Client: The target is an archaeal DUF2240 domain-containing protein, with this sequence: MSDLQRSITVLFRRKGKESLTEQEFVSSASFDLRWFSPKEAQKLLDASLTGGYLQRKNGHIIPTFDLRSVDVPLDFKPSKEVLEQASRNKADLFSEIVEKIVKVRSVPKREVVSKVNKKQEMLGIDVEPAALLVASDYGLLLDSAFIQRAESEILGRDHPMP

The starting binder is: MSSEELIEKIIDLLEYILEEKFFPKRKGKFPFPFPSLSPIVNRLVFRLLRVIRKGRENPEYVKKGAEEILREFSKELGDDDDDIKELERLLEEL

This is the structural model for those sequences.
């Protein structure tokens, strides 16, 4: 249960819509609810799209999870920490994988990132599974926990709404 | 052939089929250069990664996991593909 999902839920429920324009999203979080400045509300939108909690469809923004399933307290108000949470989790995982490859095999980070990009292009997959394949190509034995964590985050984003 | 050598051949063949046959054939169904980030390909990669990770410890897990991947490959490539047949043969030895 995350405050990011609760924040998104409030923004959509307040408008009574299942889809919003980017302008409606930003205006709701900034001018209507006064949670964030317009710049911070844009950052929330960008992080939510990057983190897979929102997706673009037909020029609109829609959630990737069921709004009705989210329990939101009546006096809910997010902190600014929510802006960093989704972005930190994704960046942390990819960065952890790349840093482990660089450290164990003593290869330049640029070379590792280049191989990850090539693997992504070749298979049409997300960056985390691509990085794990590159690690495997270098002969690294990554923890099952890393594989499970990446799988949960990526396959959770790929599922349509229930 | 040792069980370890057999597992290595199975893993190598799985990676080859995925990269050189399975994904190119799916990409060919959508010849536009914007690849769909196919949920199937992501799932197969994670399953393959688990097979690779566990294969050093558990040949039965490798066999079951590789058979699941093989079924998806067969749906896309057909049962009469030479590499599919070779993969089936290797798995029966395991």
């Amino acid at each position: 249960m995350s405050d990011l999902q609760r924040s998104i839920t409030v923004l959509f429920r307040r408008k009574g819509k299942e889809s919003l324009t980017e302008q409606e999203f930003v205006s709701s979080a900034s001018f209507d609810l006064r949670w964030f400045s317009p710049k911070e509300a844009q950052k929330l939108l960008d992080a939510s799209l990057t983190g897979g909690y929102l997706q673009r469809k037909n020029g609109h923004i829609i959630p990737t999870f069921d709004l009705r399933s989210v329990d939101v307290p009546l006096d809910f108000k997010p902190s600014k920490e929510v802006l960093e949470q989704a972005s930190r989790n994704k960046a942390d995982l990819f960065s952890e994988i790349v840093e482990k490859i660089v450290k164990v095999r003593s290869v330049p980070k640029r070379e590792v990132v280049s191989k990850v990009n090539k693997k992504q292009e070749m298979l049409g997959i997300d960056v985390e599974p691509a990085a794990l394949l590159v690690a495997s190509d270098y002969g690294l034995l990554l923890d099952s926990a890393f594989i499970q964590r990446a799988e949960s985050e990526i396959l959770g984003r790929d599922h349509p709404m229930p | 052939m040792s069980s370890e050598e057999l597992i290595e051949k199975i893993i190598d063949l799985l990676e080859y089929i995925l990269e050189e046959k399975f994904f190119p054939k799916r990409k060919g169904k959508f010849p536009f250069p914007f690849p769909s980030l196919s949920p199937i390909v992501n799932r197969l990669v994670f399953r393959l990664l688990r097979v690779i990770r566990k294969g050093r410890e558990n040949p039965e897990y490798v066999k079951k996991g590789a058979e699941e991947i093989l079924r998806e490959f067969s749906k896309e490539l057909g049962d009469d593909d030479d590499d599919i047949k070779e993969l089936e043969r290797l798995l029966e030895e395991l």

Consultant: Every structure and effect on binding here is a model's prediction, with nothing measured.

Client: The binder's Pro39 and Ile40, in its second helix, make no lasting target contact. Is arginine in place of both bad news for binding?

Consultant: No, it's very good news in the predictions, and this becomes the working design. Arg39 lies against the target's Leu155, hydrogen-bonds to its backbone and forms a salt bridge with Asp158. Arg40 finds no partner, so Arg39 probably matters more, though the two change together.

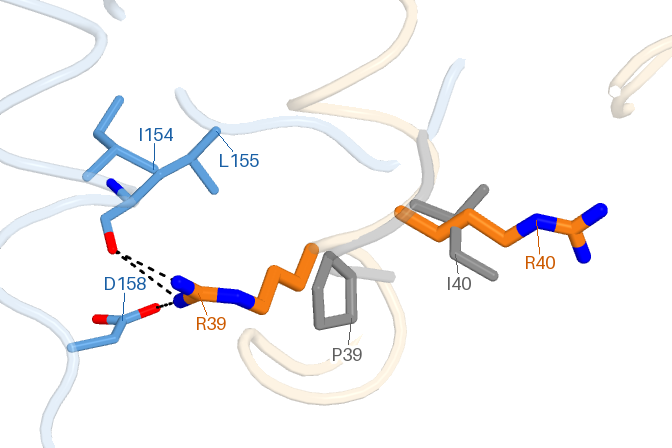
Arginine in place of Pro39 and Ile40 near the target's Leu155 and Asp158, with old side chains gray, new ones orange and target residues blue. In every panel, a dashed line is a polar contact in that particular model; the text goes by what most predictions agree on, which may be fewer bonds.

Client: Phe23, in the first helix, touches the target's Leu123, and Leu49, in the second, touches its Leu132 and Leu133. Would isoleucine in place of Phe23 with tyrosine in place of Leu49 mature affinity?

Consultant: No, predicted affinity erodes. Ile23 keeps its contact, while Tyr49 leaves Leu133 and hydrogen-bonds to the target backbone at Leu140 and Leu142. The binder shifts, perhaps to accommodate the larger ring.

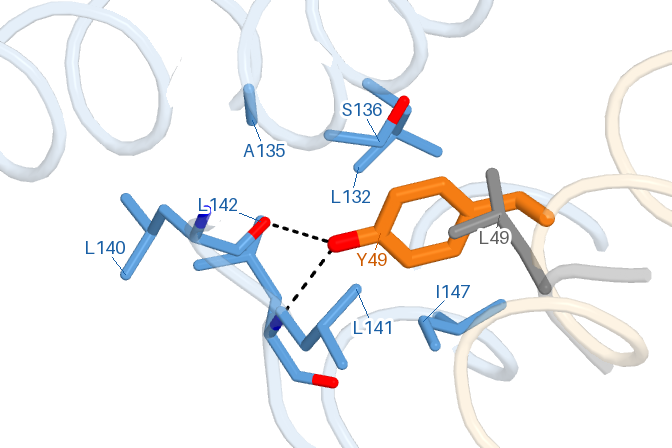
Tyrosine in place of Leu49, with the target's Leu132, Leu140 and Leu142.

Client: Evaluate valine in place of Asn42 with tryptophan in place of Phe46. Asn42 hydrogen-bonds to the target's Asp126, and Phe46 nestles among its Pro129, Ala150, Glu151, Ile154 and Leu155.

Consultant: Predicted affinity decreases sharply, and no reliable bound arrangement emerges. Valine's side chain cannot hydrogen-bond, and tryptophan may be too bulky; either could be responsible.

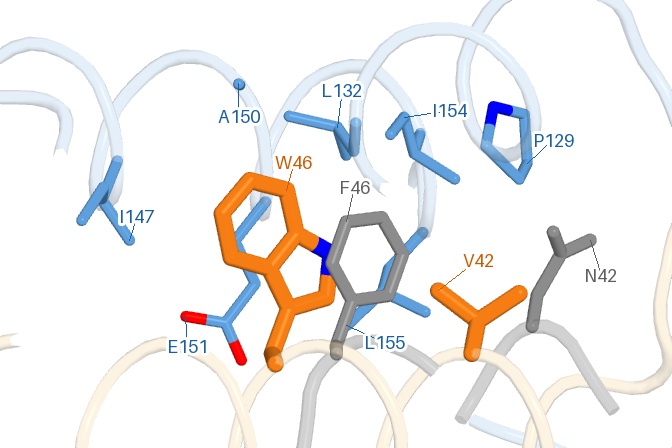
Valine in place of Asn42 and tryptophan in place of Phe46, near the target's Pro129 and Ile154.

Client: Glu15, in the first helix, sits near the like charge of the target's Asp137. Does glycine in place of Glu15 bind worse than the working design?

Consultant: No, they're predicted to be comparable, so Glu15 stays. Gly15 makes no stable contact. Perhaps the repulsion is mild, or glycine's poor helix-forming tendency offsets the relief.

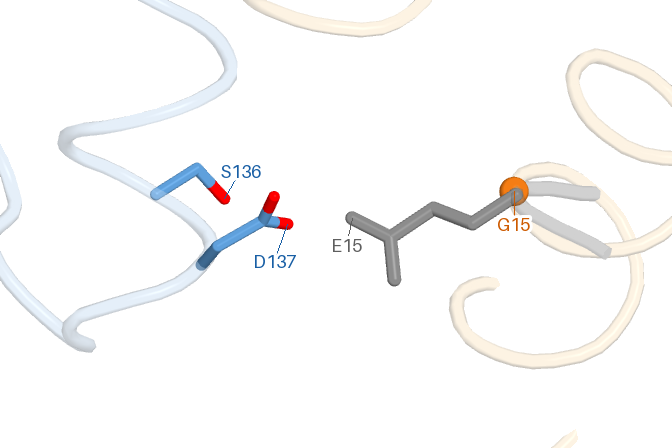
Glycine in place of Glu15, beside the target's Ser136 and Asp137.

Client: Would glutamine in place of Arg39, arginine in place of Phe46 and tyrosine in place of Leu49 hurt the grip? The originals supply the salt bridge to the target's Asp158 and packing against its Ile154 and Leu132.

Consultant: Yes, modelled binding weakens greatly, with no dependable placement of the binder. Losing a charge pair while pushing a charge into a greasy patch is plausibly costly, but no single substitution can be blamed.

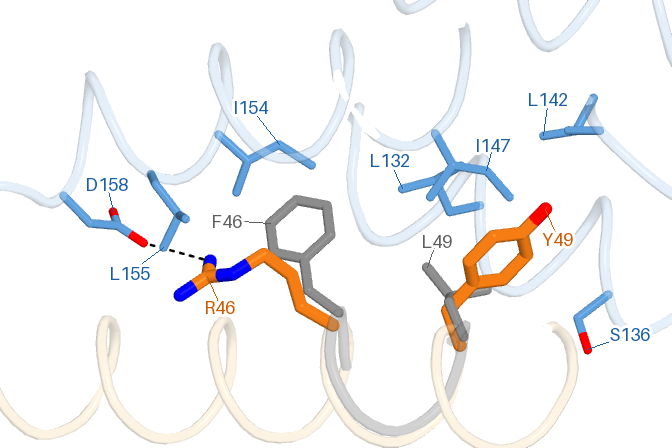
Arginine in place of Phe46 and tyrosine in place of Leu49, near the target's Leu132 and Ile154.

Client: Arg53, late in the second helix, hydrogen-bonds to the backbone of the target's Leu142. Verdict on glutamate in place of Arg53?

Consultant: Beneficial, by prediction, and it joins the working design. Glu53 gives up that bond but rests against the target's Leu142, Ser144 and Ile147, while the binder's Leu49 and Ile52 also reach Leu142. The shorter side chain may let the helix settle closer.

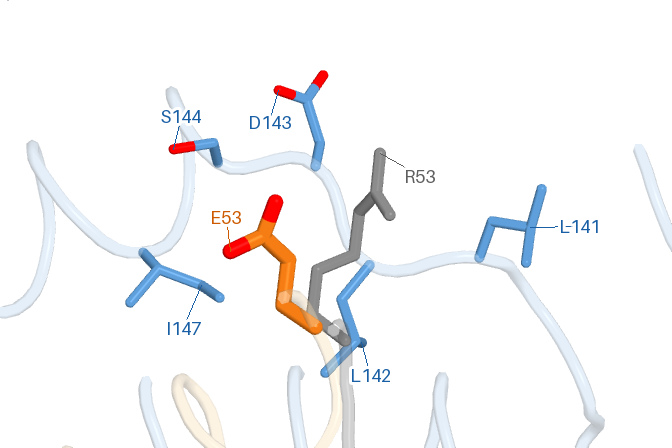
Glutamate in place of Arg53, with the target's Leu142, Ser144 and Ile147.

Client: Arg50 forms a salt bridge with the target's Glu151, and Ile52 touches its Leu142. Is tyrosine in place of Arg50 with methionine in place of Ile52 bad news?

Consultant: Yes, very bad news for predicted binding. Tyr50 hydrogen-bonds to the target's Glu151 and the backbone of Gln148, but carries no charge. Met52 moves to the target's Ser136, and the binder's Leu49 and Glu53 lose Leu142 too. Both losses may contribute.

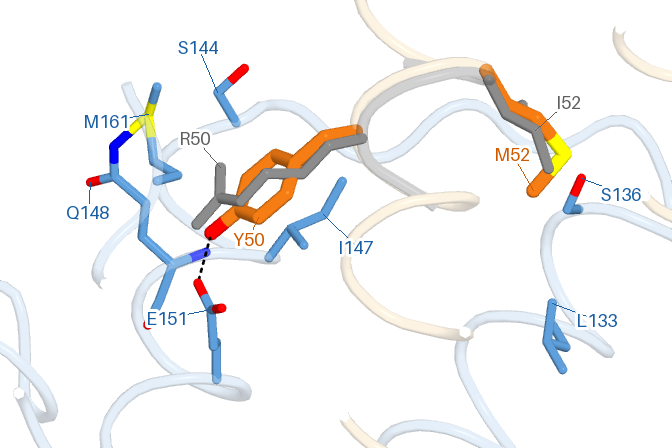
Tyrosine in place of Arg50 and methionine in place of Ile52, near the target's Glu151 and Ser136.

Client: Would alanine in place of Glu19, glutamine in place of Arg43 and isoleucine in place of Phe46 mature affinity? Glu19, in the first helix, pairs with the target's Lys119; the other two touch its Leu155.

Consultant: No, computed affinity erodes. Ala19 meets the target's Met122 and Leu123, but Gln43 only grazes Leu155, and Ile46 reaches neither Pro129 nor Leu155. Isoleucine may underfill the ring's space, though its effect isn't isolated.

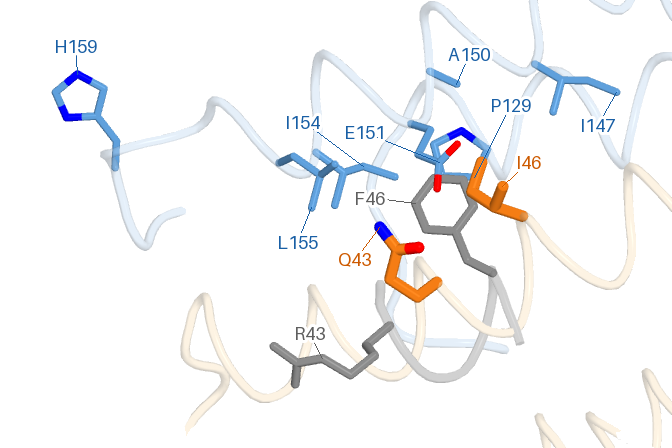
Isoleucine in place of Phe46 and glutamine in place of Arg43, near the target's Pro129 and Leu155.

Client: Evaluate leucine in place of Arg47 with alanine in place of Leu49. Arg47 touches the target's Met161, and Leu49 its Pro129, Leu132, Leu133 and Leu142.

Consultant: Predicted affinity decreases steeply, and no trustworthy complex forms. Alanine probably leaves a hollow in that hydrophobic cluster, although Leu47 may share the blame.

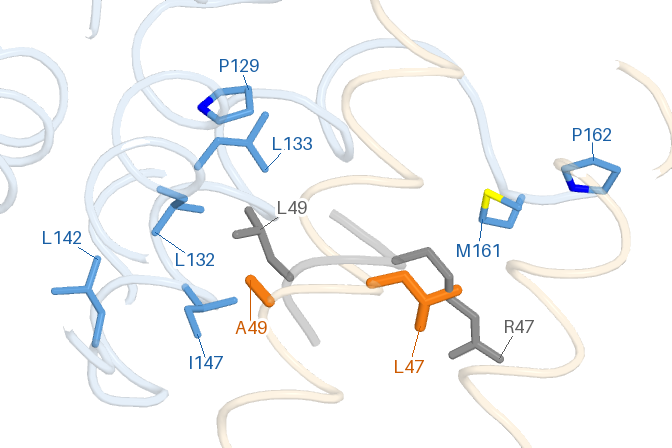
Alanine in place of Leu49 and leucine in place of Arg47, near the target's Leu132 and Met161.

Client: Is tyrosine in place of Arg50 alone worse than the working design? Besides pairing with the target's Glu151, the arginine touches Ile147 and Met161.

Consultant: Yes, predicted to be worse. Tyr50 keeps Ile147 and hydrogen-bonds to Glu151, but that seems a poor exchange for a salt bridge. The drop is smaller than with Met52, suggesting that methionine adds its own cost.

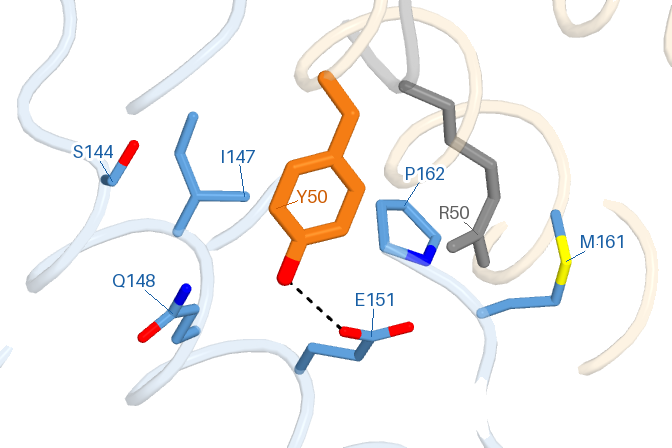
Tyrosine in place of Arg50, with the target's Ile147, Gln148 and Glu151.

Client: Would tyrosine in place of Phe46, methionine in place of Leu48 and lysine in place of Ile52 hurt the grip? Phe46 sits between the target's Pro129 and Ile154, Leu48 brushes its Leu133, and Ile52 touches its Leu142.

Consultant: Yes, binding is expected to weaken greatly. Tyr46 loses Ile154, Met48 has no lasting contact, and Lys52 trades Leu142 for a hydrogen bond to the target's Ser136. The binder shifts, and its Arg39 leaves Leu155. Polar groups may be unwelcome on this hydrophobic face.

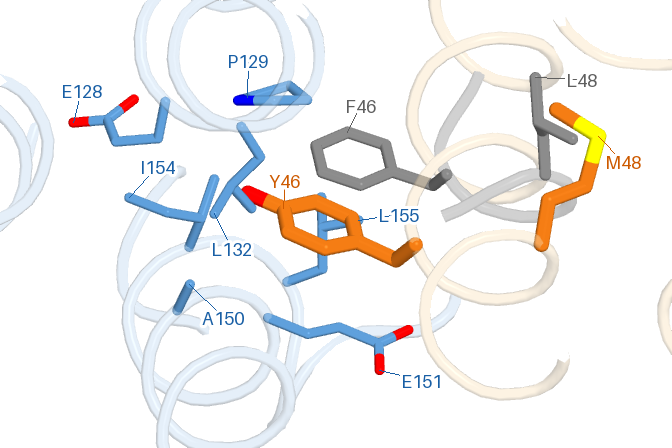
Tyrosine in place of Phe46 and methionine in place of Leu48, near the target's Pro129 and Ile154.

Client: Verdict on alanine in place of Glu19 alone? The glutamate pairs with the target's Lys119, touches Met122 and lies near the negative Asp137.

Consultant: Neutral in the model, so the working design is unchanged. Ala19 touches the target's Leu123, and the binder's Glu15 takes over the salt bridge to Lys119, which may explain the tolerance.

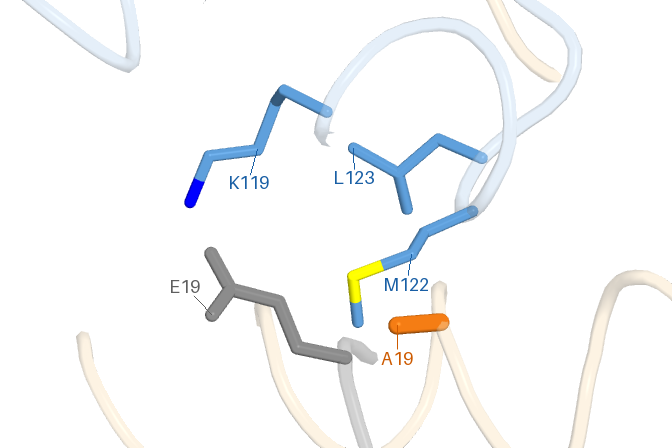
Alanine in place of Glu19, with the target's Lys119, Met122 and Leu123.

Client: Leu18 leans on the target's Leu123, and Glu19 pairs with its Lys119. Is tyrosine in place of Leu18 with glutamine in place of Glu19 bad news?

Consultant: Yes, the predicted loss is large. Both new residues touch Leu123, but nothing replaces the salt bridge, and the binder's Ser38 and Val41 lose the target's Gly124 and Ile125, respectively. Since position 19 tolerates alanine, I suspect crowding by Tyr18, without being able to separate the two.

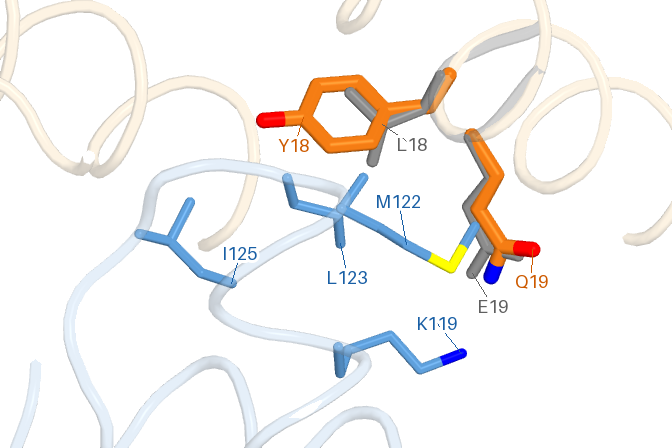
Tyrosine in place of Leu18 and glutamine in place of Glu19, near the target's Lys119 and Leu123.

Client: Would alanine in place of Glu19, tyrosine in place of Phe23 and glutamine in place of Arg43 mature affinity? The originals respectively pair with the target's Lys119, skim its Met122 and touch its Leu155.

Consultant: Yes, predicted affinity matures, and all three enter the working design. Tyr23 covers the target's Met122, Leu123 and Gly124, Ala19 meets Met122 and Leu123, and Gln43 keeps Leu155. The binder's Glu15 again picks up Lys119. Tyr23's broader packing is a plausible cause, though it never appears alone.

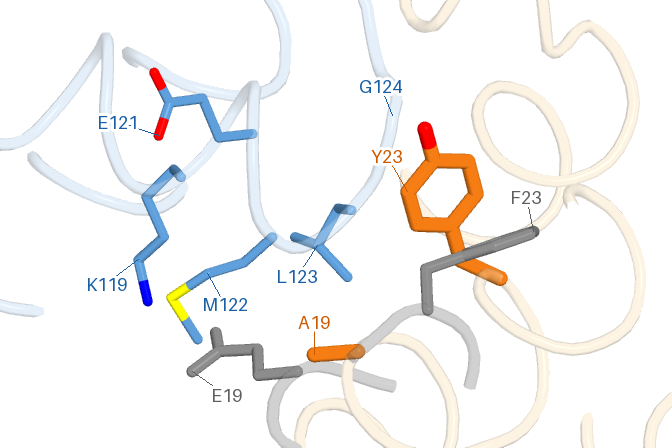
Alanine in place of Glu19 and tyrosine in place of Phe23, with the target's Met122, Leu123 and Gly124.

Client: Evaluate alanine in place of Leu49 with serine in place of Arg56. Leu49 contacts the target's Pro129, Leu132, Leu133 and Ile147, while Arg56, in a loop, touches its Leu141.

Consultant: Computed affinity decreases greatly. Ala49 retains only Ile147, and Ser56 holds nothing steadily. Both designs with Ala49 fare badly, suggesting that the site needs leucine's bulk, though each carries another substitution.

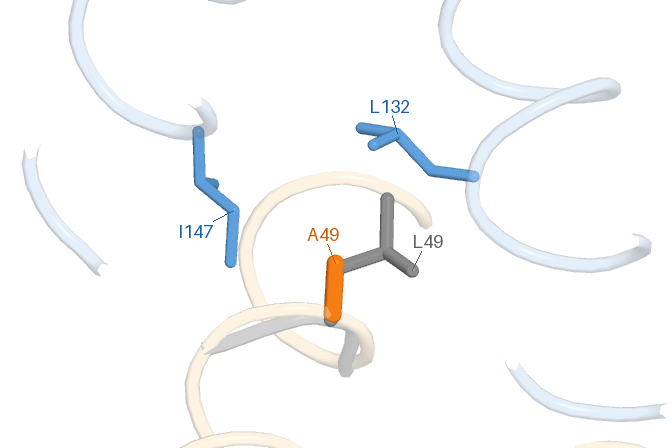
Alanine in place of Leu49 near the target's Leu132 and Ile147, with the old binder overlaid on the new pose.

Client: Is phenylalanine in place of Gln43, lysine in place of Ile52 and threonine in place of Glu57 worse than the working design? Gln43 touches the target's Leu155, Ile52 its Leu142, and the loop residue Glu57 nothing consistently.

Consultant: Yes, the prediction is worse. Phe43 adds the target's Glu151 and Ile154, and Thr57 stays uninvolved. Lys52 again swaps Leu142 for Ser136, the binder shifts, and its Arg39 loses Leu155. That repeated pattern casts suspicion on the lysine.

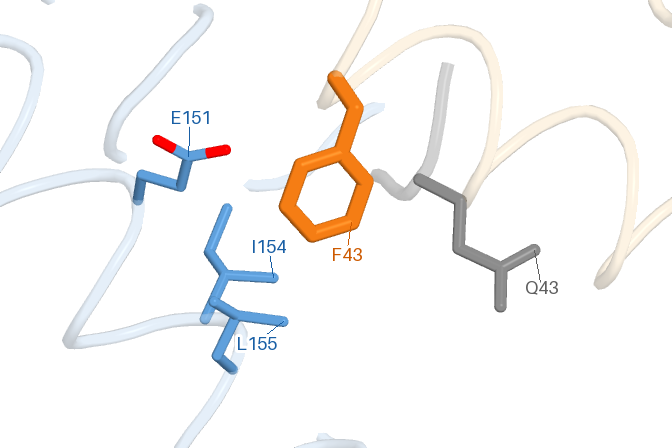
Phenylalanine in place of Gln43 near the target's Glu151, Ile154 and Leu155, with the old binder overlaid on the new pose.

Client: Val41, in the second helix, rests on the target's Ile125. Would threonine in place of Val41 hurt the grip?

Consultant: No, predicted binding holds steady, and Val41 stays. Thr41 keeps the same contact, probably because its branched shape resembles valine's.

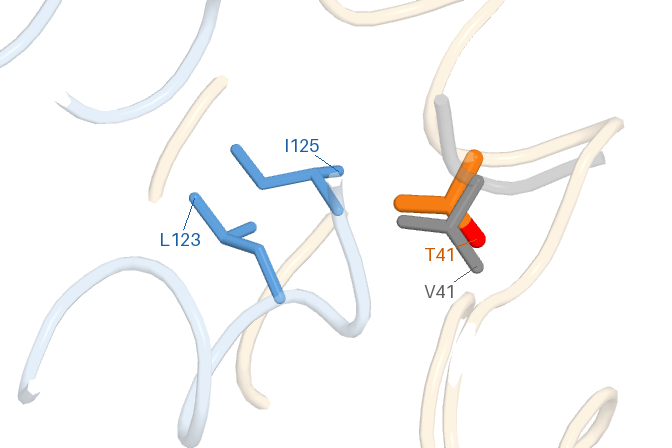
Threonine in place of Val41, beside the target's Leu123 and Ile125.

Client: Which design comes out best overall?

Consultant: The one carrying Ala19, Tyr23, Arg39, Arg40, Gln43 and Glu53. It has a confidently modelled interface and is predicted to bind far better than the start: MSSEELIEKIIDLLEYILAEKFYPKRKGKFPFPFPSLSRRVNQLVFRLLRVIEKGRENPEYVKKGAEEILREFSKELGDDDDDIKELERLLEEL

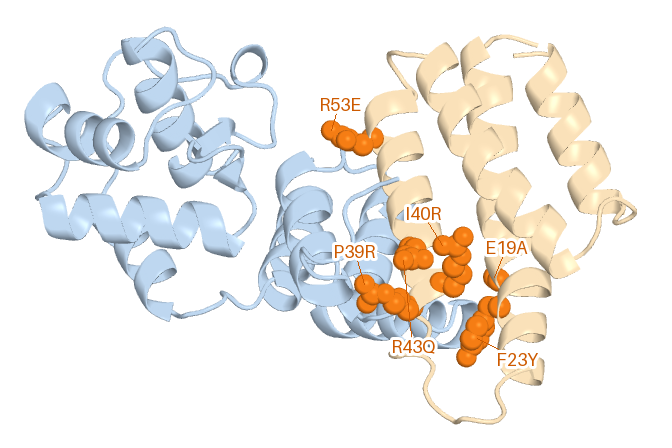
The whole final complex, with the target pale blue, the binder pale orange and side chains that differ from the start as orange spheres.

Client: What does this target want from a binder?

Consultant: The predictions favor a hydrophobic stripe on the binder's second helix: Val41 and Val45 against the target's Ile125, Phe46 between its Pro129 and Ile154, Leu49 against Leu132 and Leu133, and Ile52 on Leu142. Around that stripe, they favor Arg39 reaching the target backbone at Leu155, Asn42 bonding to Asp126, a positive Arg50 opposite Glu151, and glutamate over arginine at 53. On the first helix, a small Ala19 and an aromatic Tyr23 suit the target's Met122 and Leu123, with Glu15 pairing with Lys119.

Positions 15, 19 and 41 each tolerate a substitution. The predictions disfavor tyrosine at 50 and, on the evidence of combined substitutions only, replacing Phe46, shrinking or enlarging Leu49, tyrosine at 18, and lysine or methionine at 52. New hydrogen bonds don't appear to repay lost hydrophobic packing or a lost salt bridge.